# Point mutations in a helical minibinder against a Bacillus group-specific protein

A tyrosine stood out on the helical face of the target, a Bacillus group-specific protein, where both helices of a 75-residue minibinder met its ring. Every structure here is a computed model, and every verdict on binding comes from prediction rather than measurement.

Target sequence: MNQDTKRFIYNIEQKMAICFEEVSKSIQSGEQECFKNNILNILSDVSIMVRLTEVYMLIEQESTKELEQLQDKLVQGQIYFETEYTK

Starting binder: SNIKGMSRKQLKDFVFNPHKRVAEGAIAKADATKAALEEFAKEDGKLAAKLIKIVDSIRSMVISLYNLVYDRQNQ

Predicted starting complex, target first:
């Protein structure tokens, strides 16, 4: 995977970490909870796209290391959020 | 074995189509959420602005992932 693509994926990872943190801090309950759920649903779609991008890269016989790292961060964020949510 | 025999191009098309469909659905969800947040801004403009920035950032990630695959598909 070339350096521009690696940098591009790193930038997505950084934006995603900020998104999880800010959503968790900003929305606790009440009427605003629908926005939290909507944002998490879109992030779930991002996770699906990362998986499909990995499959596409495997068909092209390219490395998926950076995409696997991004997916791990998505899963970590989702697990953290579900744990906070069920408290 | 050539059972279900898919060429490399056919395999890429098979993955590209759902990749595109998921991206389109995510964009639609982002746009709807932003519209609802713009209405919510009448009640809490600071929170709405923050959440709109988050939604726009996620929308940008979706577009970026879509373009990464699209550009390779069309080379």
């Amino acid at each position: 995977m070339n350096q521009d693509t690696k940098r591009f994926i790193y930038n997505i990872e950084q934006k995603m970490a900020i998104c999880f943190e800010e959503v968790s801090k900003s929305i606790q309950s009440g009427e605003q909870e629908c926005f939290k759920n909507n944002i998490l649903n879109i992030l779930s779609d991002v996770s699906i796209m990362v998986r499909l991008t990995e499959v596409y890269m495997l068909i092209e016989q390219e490395s998926t290391k950076e995409l696997e790292q991004l997916q791990d961060k998505l899963v970590q964020g989702q697990i953290y959020f579900e744990t906070e949510y069920t408290k | 074995s050539n059972i279900k025999g898919m060429s490399r191009k056919q395999l890429k098309d098979f993955v590209f189509n759902p990749h595109k469909r998921v991206a389109e659905g995510a964009i639609a969800k982002a746009d709807a959420t932003k519209a609802a947040l713009e209405e919510f801004a009448k009640e809490d403009g600071k929170l709405a602005a923050k959440l709109i920035k988050i939604v726009d950032s996620i929308r940008s990630m979706v577009i970026s992932l879509y373009n990464l695959v699209y550009d390779r598909q069309n080379q």

Each trial made one mutation in the parent, meaning the best design up to that point.

## 1. Leucine in place of Lys29

Lys29, in the binder's first helix, lay against target Ile42 and formed a salt bridge with Asp45. Next to the parent, the leucine variant was predicted to bind about equally well, and it was set aside. Leucine met target Asn38, Asn41 and Ile42, so new packing may have offset the lost charge pair.

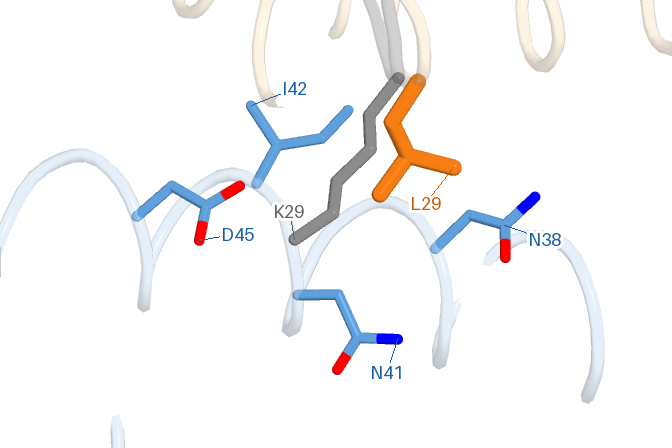
Leucine (orange) in place of Lys29 (gray), with target Asn38, Asn41, Ile42 and Asp45 in blue. Only one of the repeated predictions is pictured each time, with dashes for its possible hydrogen bonds; the text counts only contacts that most of the models share.

## 2. Histidine in place of Gln73

Gln73, late in the binder's second helix, rested on target Tyr56 and hydrogen-bonded to it through both side chain and backbone. Taken alone, the histidine variant was expected to bind more tightly than the parent, and it became the new parent. Histidine kept the packing and side-chain bond but lost the backbone bond, while distant binder residues gained contacts with target Glu31, Cys34 and Phe35. Its ring may suit the tyrosine, although the contacts did not clearly explain the gain.

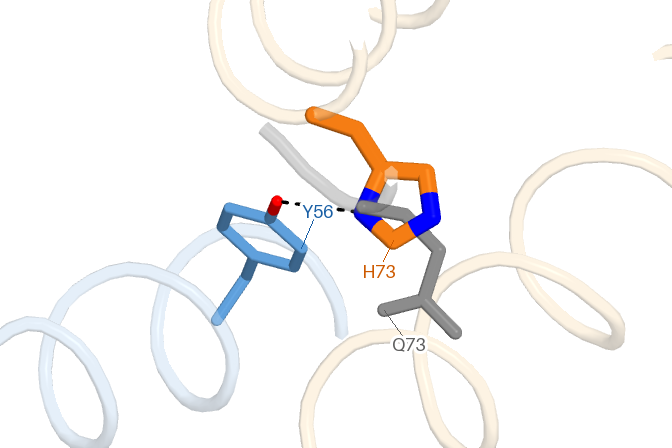
Histidine in place of Gln73, beside target Tyr56.

## 3. Leucine in place of Lys12

Lys12, in the binder's first helix, touched target Tyr56, Ile59 and Glu60, forming a salt bridge with the last. With leucine there, the binder's predicted hold tightened, and the mutation was carried forward alongside His73. Leucine kept the same neighbours without the salt bridge, suggesting that covering the tyrosine and isoleucine mattered more than pairing charges. Binder Arg8 and Leu11 also reached target Leu67, and Arg8 bonded to the Glu62 backbone, while the distant contacts gained in trial 2 disappeared.

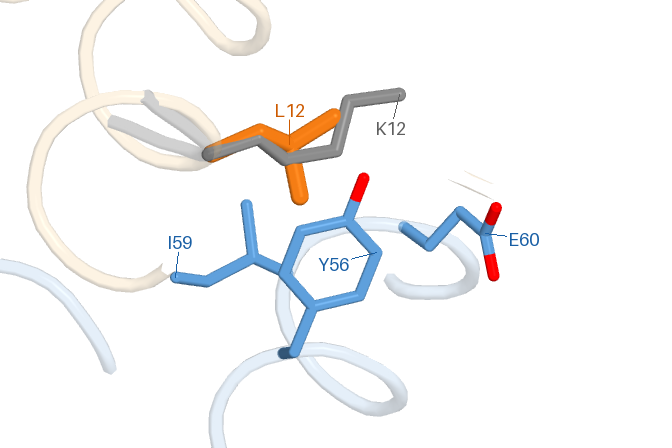
Leucine in place of Lys12, with target Tyr56, Ile59 and Glu60 and the old binder overlaid on the new pose.

## 4. Lysine in place of Ala26

Ala26, in the binder's first helix, sat against target Asp45. Next to the parent, the lysine variant was predicted to bind far worse, and it was discarded. Lysine only grazed target Asp45 and Ile48, forming no salt bridge. The binder shifted, and its Arg8 lost target Glu62 and Leu67. There was probably too little room for a long side chain, despite the attractive charge.

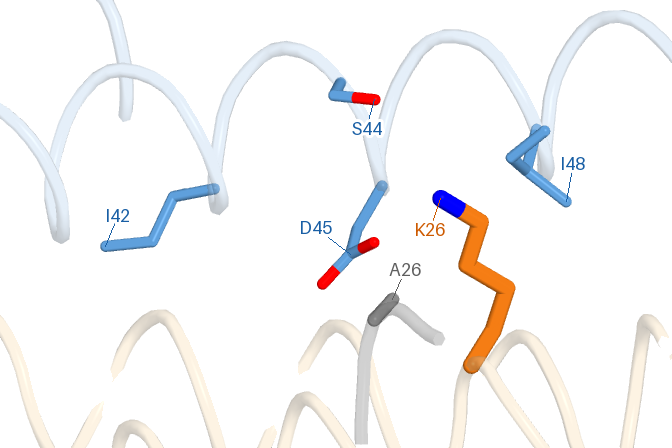
Lysine in place of Ala26, near target Ile42, Ser44, Asp45 and Ile48.

## 5. Proline in place of Ile3

Ile3, in the binder's N-terminal loop, nestled against target Leu74, Val75 and Gln78. Taken alone, the proline variant was expected to bind about as tightly as the parent, which was retained. Proline made no lasting contact with the target, implying that this peripheral packing contributed little.

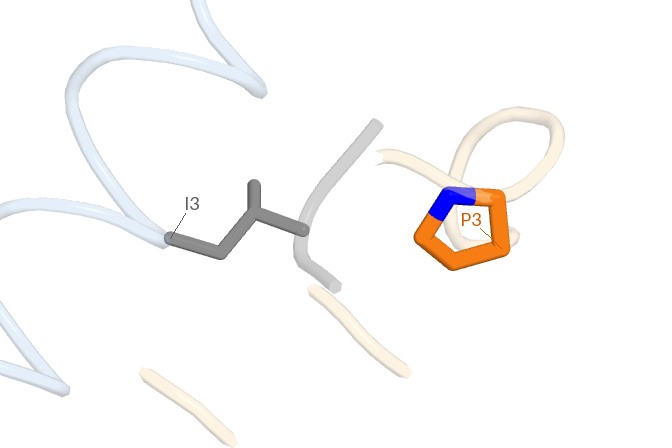
Proline in place of Ile3, with the old binder overlaid on the new pose and no target residue near enough to draw.

## 6. Lysine in place of Arg8

Binder Arg8, early in the first helix, hydrogen-bonded to the backbone of target Ile59 and Glu62 and leaned on Leu67. With lysine there, the modelled hold was essentially unchanged, and arginine stayed. Lysine bonded to the backbone of target Glu60 and Glu62 and touched Ile59, Glu60 and Leu67. Either long, positive side chain could apparently serve the carbonyls at this helix end.

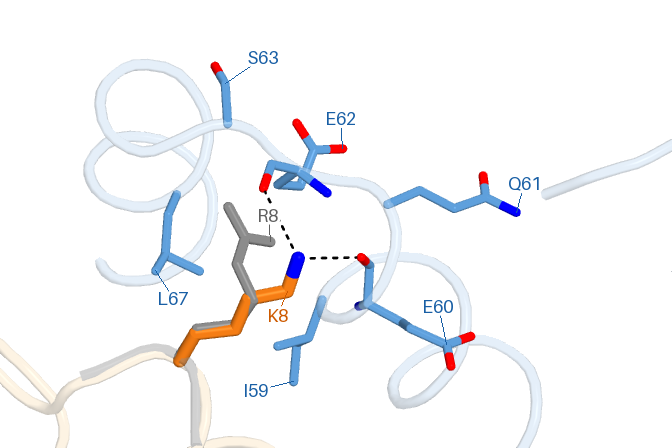
Lysine in place of Arg8, with target Ile59, Glu60, Glu62 and Leu67.

## 7. Alanine in place of Ser57

Ser57, in the binder's second helix, made only glancing contact with target Cys19. Next to the parent, the alanine variant was predicted to bind much worse, and it was dropped. Alanine brushed target Lys15, while binder Arg8 and Leu11 lost target Leu67. The local contacts did not explain so large an effect from removing a hydroxyl.

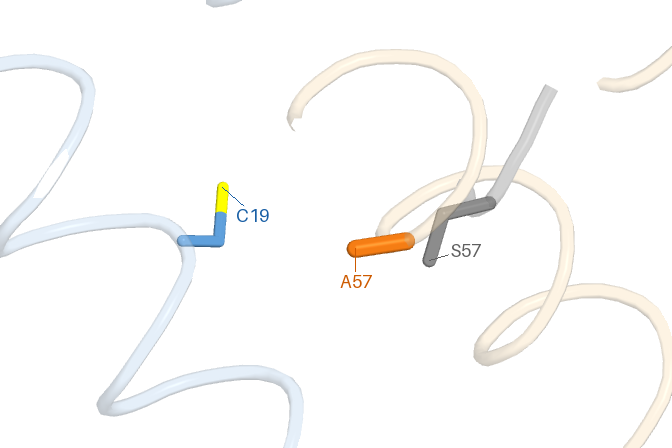
Alanine in place of Ser57, beside target Cys19.

## 8. Arginine in place of Leu65

Leu65, in the binder's second helix, sat among target Phe8, Ile12, Met49 and Val50. Taken alone, the arginine variant was expected to bind far less tightly than the parent, and it was rejected. Arginine kept the other neighbours but lost Val50, and binder Ser64 came away from target Phe8. Placing a charge in this hydrophobic pocket without a partner was the likely cost.

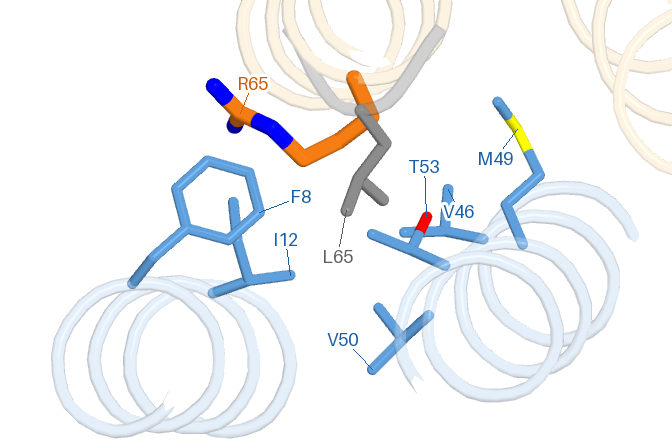
Arginine in place of Leu65, among target Phe8, Ile12, Met49 and Val50.

## 9. Asparagine in place of His19

His19, midway along the binder's first helix, lay on target Met49 and Leu52 and hydrogen-bonded to Thr53. With asparagine there, the predicted hold loosened greatly, so histidine stayed. Asparagine retained only Leu52, and binder Arg8 again lost target Glu62 and Leu67. The smaller amide probably could not both cover the methionine and reach the threonine.

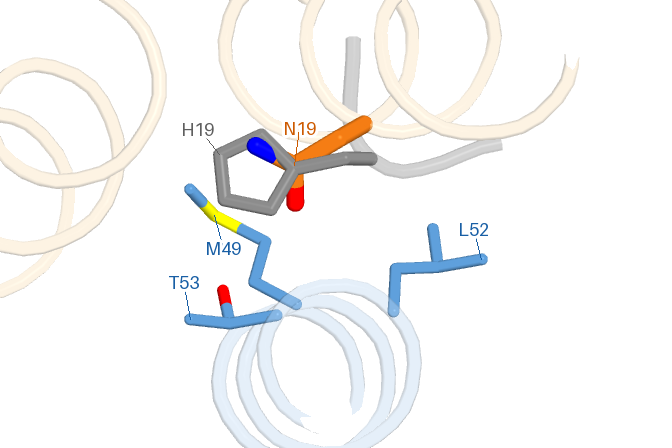
Asparagine in place of His19, with target Met49, Leu52 and Thr53.

## 10. Tyrosine in place of Ser1

The binder's terminal Ser1 hydrogen-bonded through its backbone to target Gln78. Next to the parent, the tyrosine variant was predicted to bind about equally well, and it was not kept. Tyrosine scarcely reached Gln78, suggesting that the bond at this presumably mobile end was dispensable.

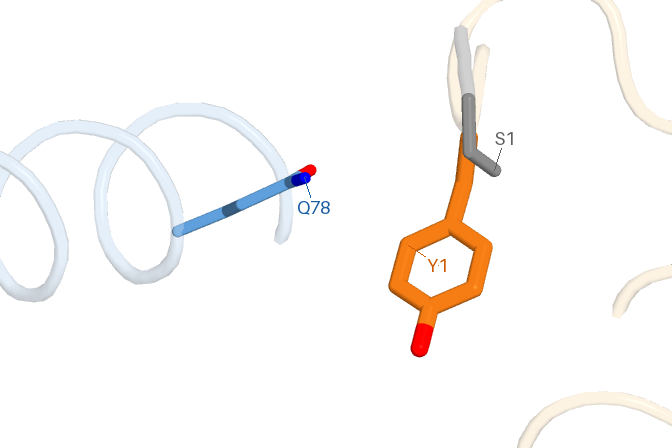
Tyrosine in place of Ser1, near target Gln78.

## 11. Isoleucine in place of Phe16

Phe16, in the binder's first helix, only skimmed target Tyr56. Taken alone, the isoleucine variant was expected to bind much less tightly than the parent, which remained in place. Isoleucine made fuller contact with Tyr56, yet binder Arg8 and Leu11 lost target Leu67. Phenylalanine may have helped position the helix, but its direct contacts did not account for the result.

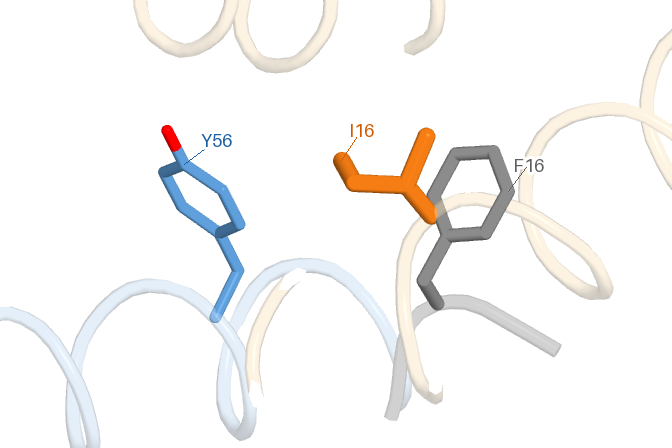
Isoleucine in place of Phe16, beside target Tyr56.

## 12. Methionine in place of Leu12

Binder Leu12, introduced in trial 3, covered target Tyr56, Ile59 and Glu60. With methionine there, the computed hold was much the same, and leucine was retained. Methionine touched the same residues, consistent with a site that prefers a nonpolar side chain to lysine without demanding one shape.

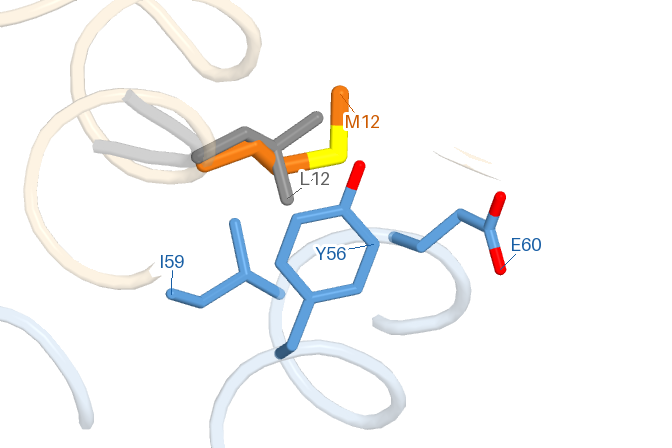
Methionine in place of Leu12, with target Tyr56, Ile59 and Glu60.

## 13. Arginine in place of Lys29

Binder Lys29 still touched target Ile42 and paired with Asp45. Next to the parent, the arginine variant was predicted to bind about equally well, so lysine stayed. Arginine preserved both interactions and added packing and a hydrogen bond to the backbone of target Asn41. Together with trial 1, this suggested a tolerant position where charge was optional.

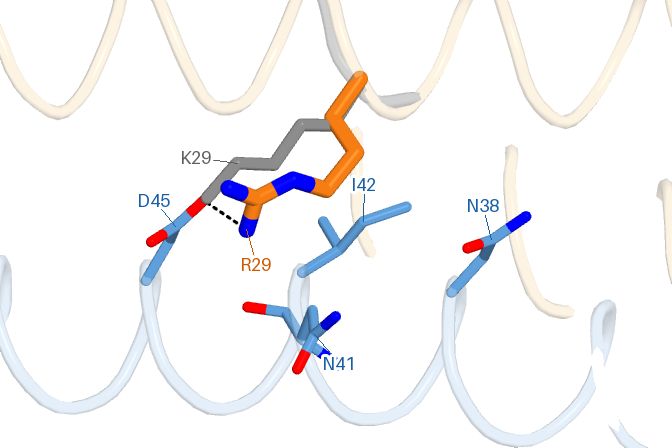
Arginine in place of Lys29, with target Asn38, Asn41, Ile42 and Asp45.

## 14. Lysine in place of Arg72

Arg72, late in the binder's second helix, rested on target Met57 and formed a salt bridge with Glu60. Taken alone, the lysine variant was expected to bind about as tightly as the parent, and it was not adopted. Lysine kept both interactions and also lay against Glu60, so the two basic residues appeared interchangeable.

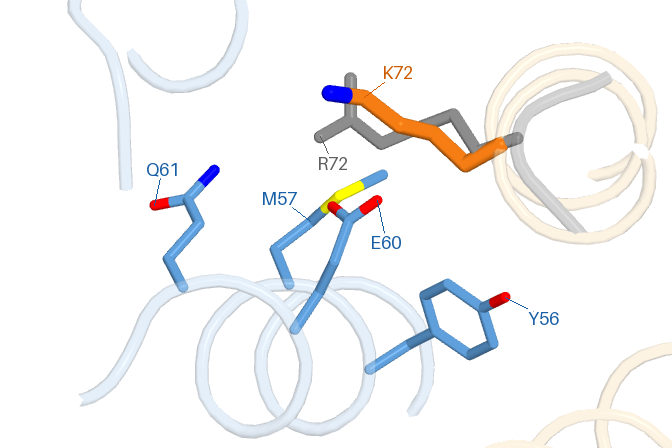
Lysine in place of Arg72, with target Tyr56, Met57, Glu60 and Gln61.

## 15. Phenylalanine in place of Val22

Val22, in the binder's first helix, fitted against target Asp45, Ile48, Met49 and Tyr85. With phenylalanine there, the predicted hold loosened, and valine stayed. The ring kept Asp45 and Ile48 but lost Met49 and Tyr85, probably because it was too bulky to settle into the same space.

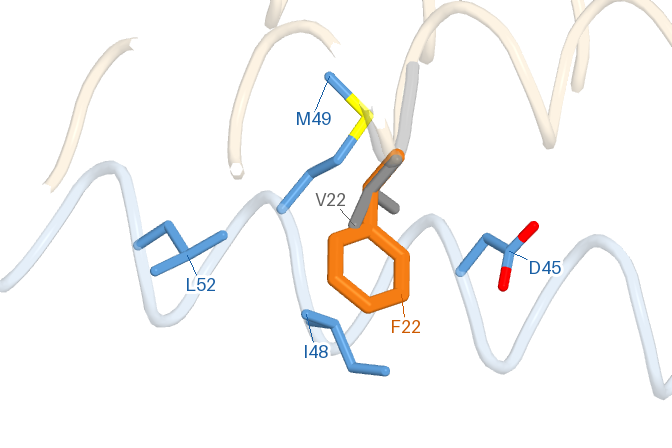
Phenylalanine in place of Val22, with target Asp45, Ile48, Met49 and Leu52 and the old binder overlaid on the new pose.

## 16. Threonine in place of Lys4

Lys4, in the binder's N-terminal loop, lightly brushed target Gln71, Asp72 and Val75. Next to the parent, the threonine variant was predicted to bind far worse, and it was discarded. Threonine had no stable target contact, and binder Arg8 and Leu11 lost target Leu67. Lysine's attraction to Asp72 may have helped, but such faint contacts left the size of the loss unexplained.

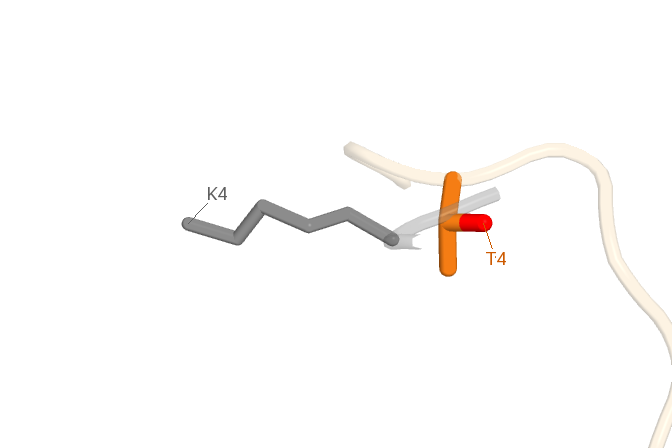
Threonine in place of Lys4, with the old binder overlaid on the new pose and no target residue near enough to draw.

## The best design and what the predictions favored

The best design carried histidine in place of Gln73 and leucine in place of Lys12. It was predicted to bind far better than the starting binder, with a confidently modelled interface.

Final binder: SNIKGMSRKQLLDFVFNPHKRVAEGAIAKADATKAALEEFAKEDGKLAAKLIKIVDSIRSMVISLYNLVYDRHNQ

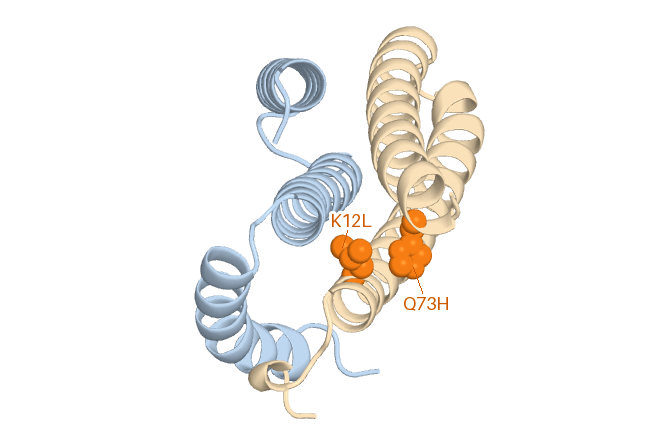
The final complex, with the target pale blue, the binder pale orange, and the Leu12 and His73 side chains as orange spheres.

The predictions favored a largely hydrophobic interface with well-placed polar groups. Around target Tyr56, they preferred leucine or methionine at binder position 12 and histidine at 73. Around target Met49, they preferred leucine at 65, histidine at 19 to reach Thr53, and compact side chains at 22 and 26. Binder Ile54, Ile58 and Met61 extended the hydrophobic contact but were never varied.

Arginine and lysine served equally at binder positions 8, 29 and 72, facing the target's backbone near Glu62, its Asp45 and its Glu60, respectively. Positions 1 and 3 tolerated the changes tried. Binder Lys4, Phe16 and Ser57 were best left alone despite their slight contacts, since replacing each cost the contacts with target Leu67 and much predicted affinity. Above all, the predictions argued against a charge in the pocket at 65, added bulk at 22 or 26, and trading the ring at 19 for a smaller amide.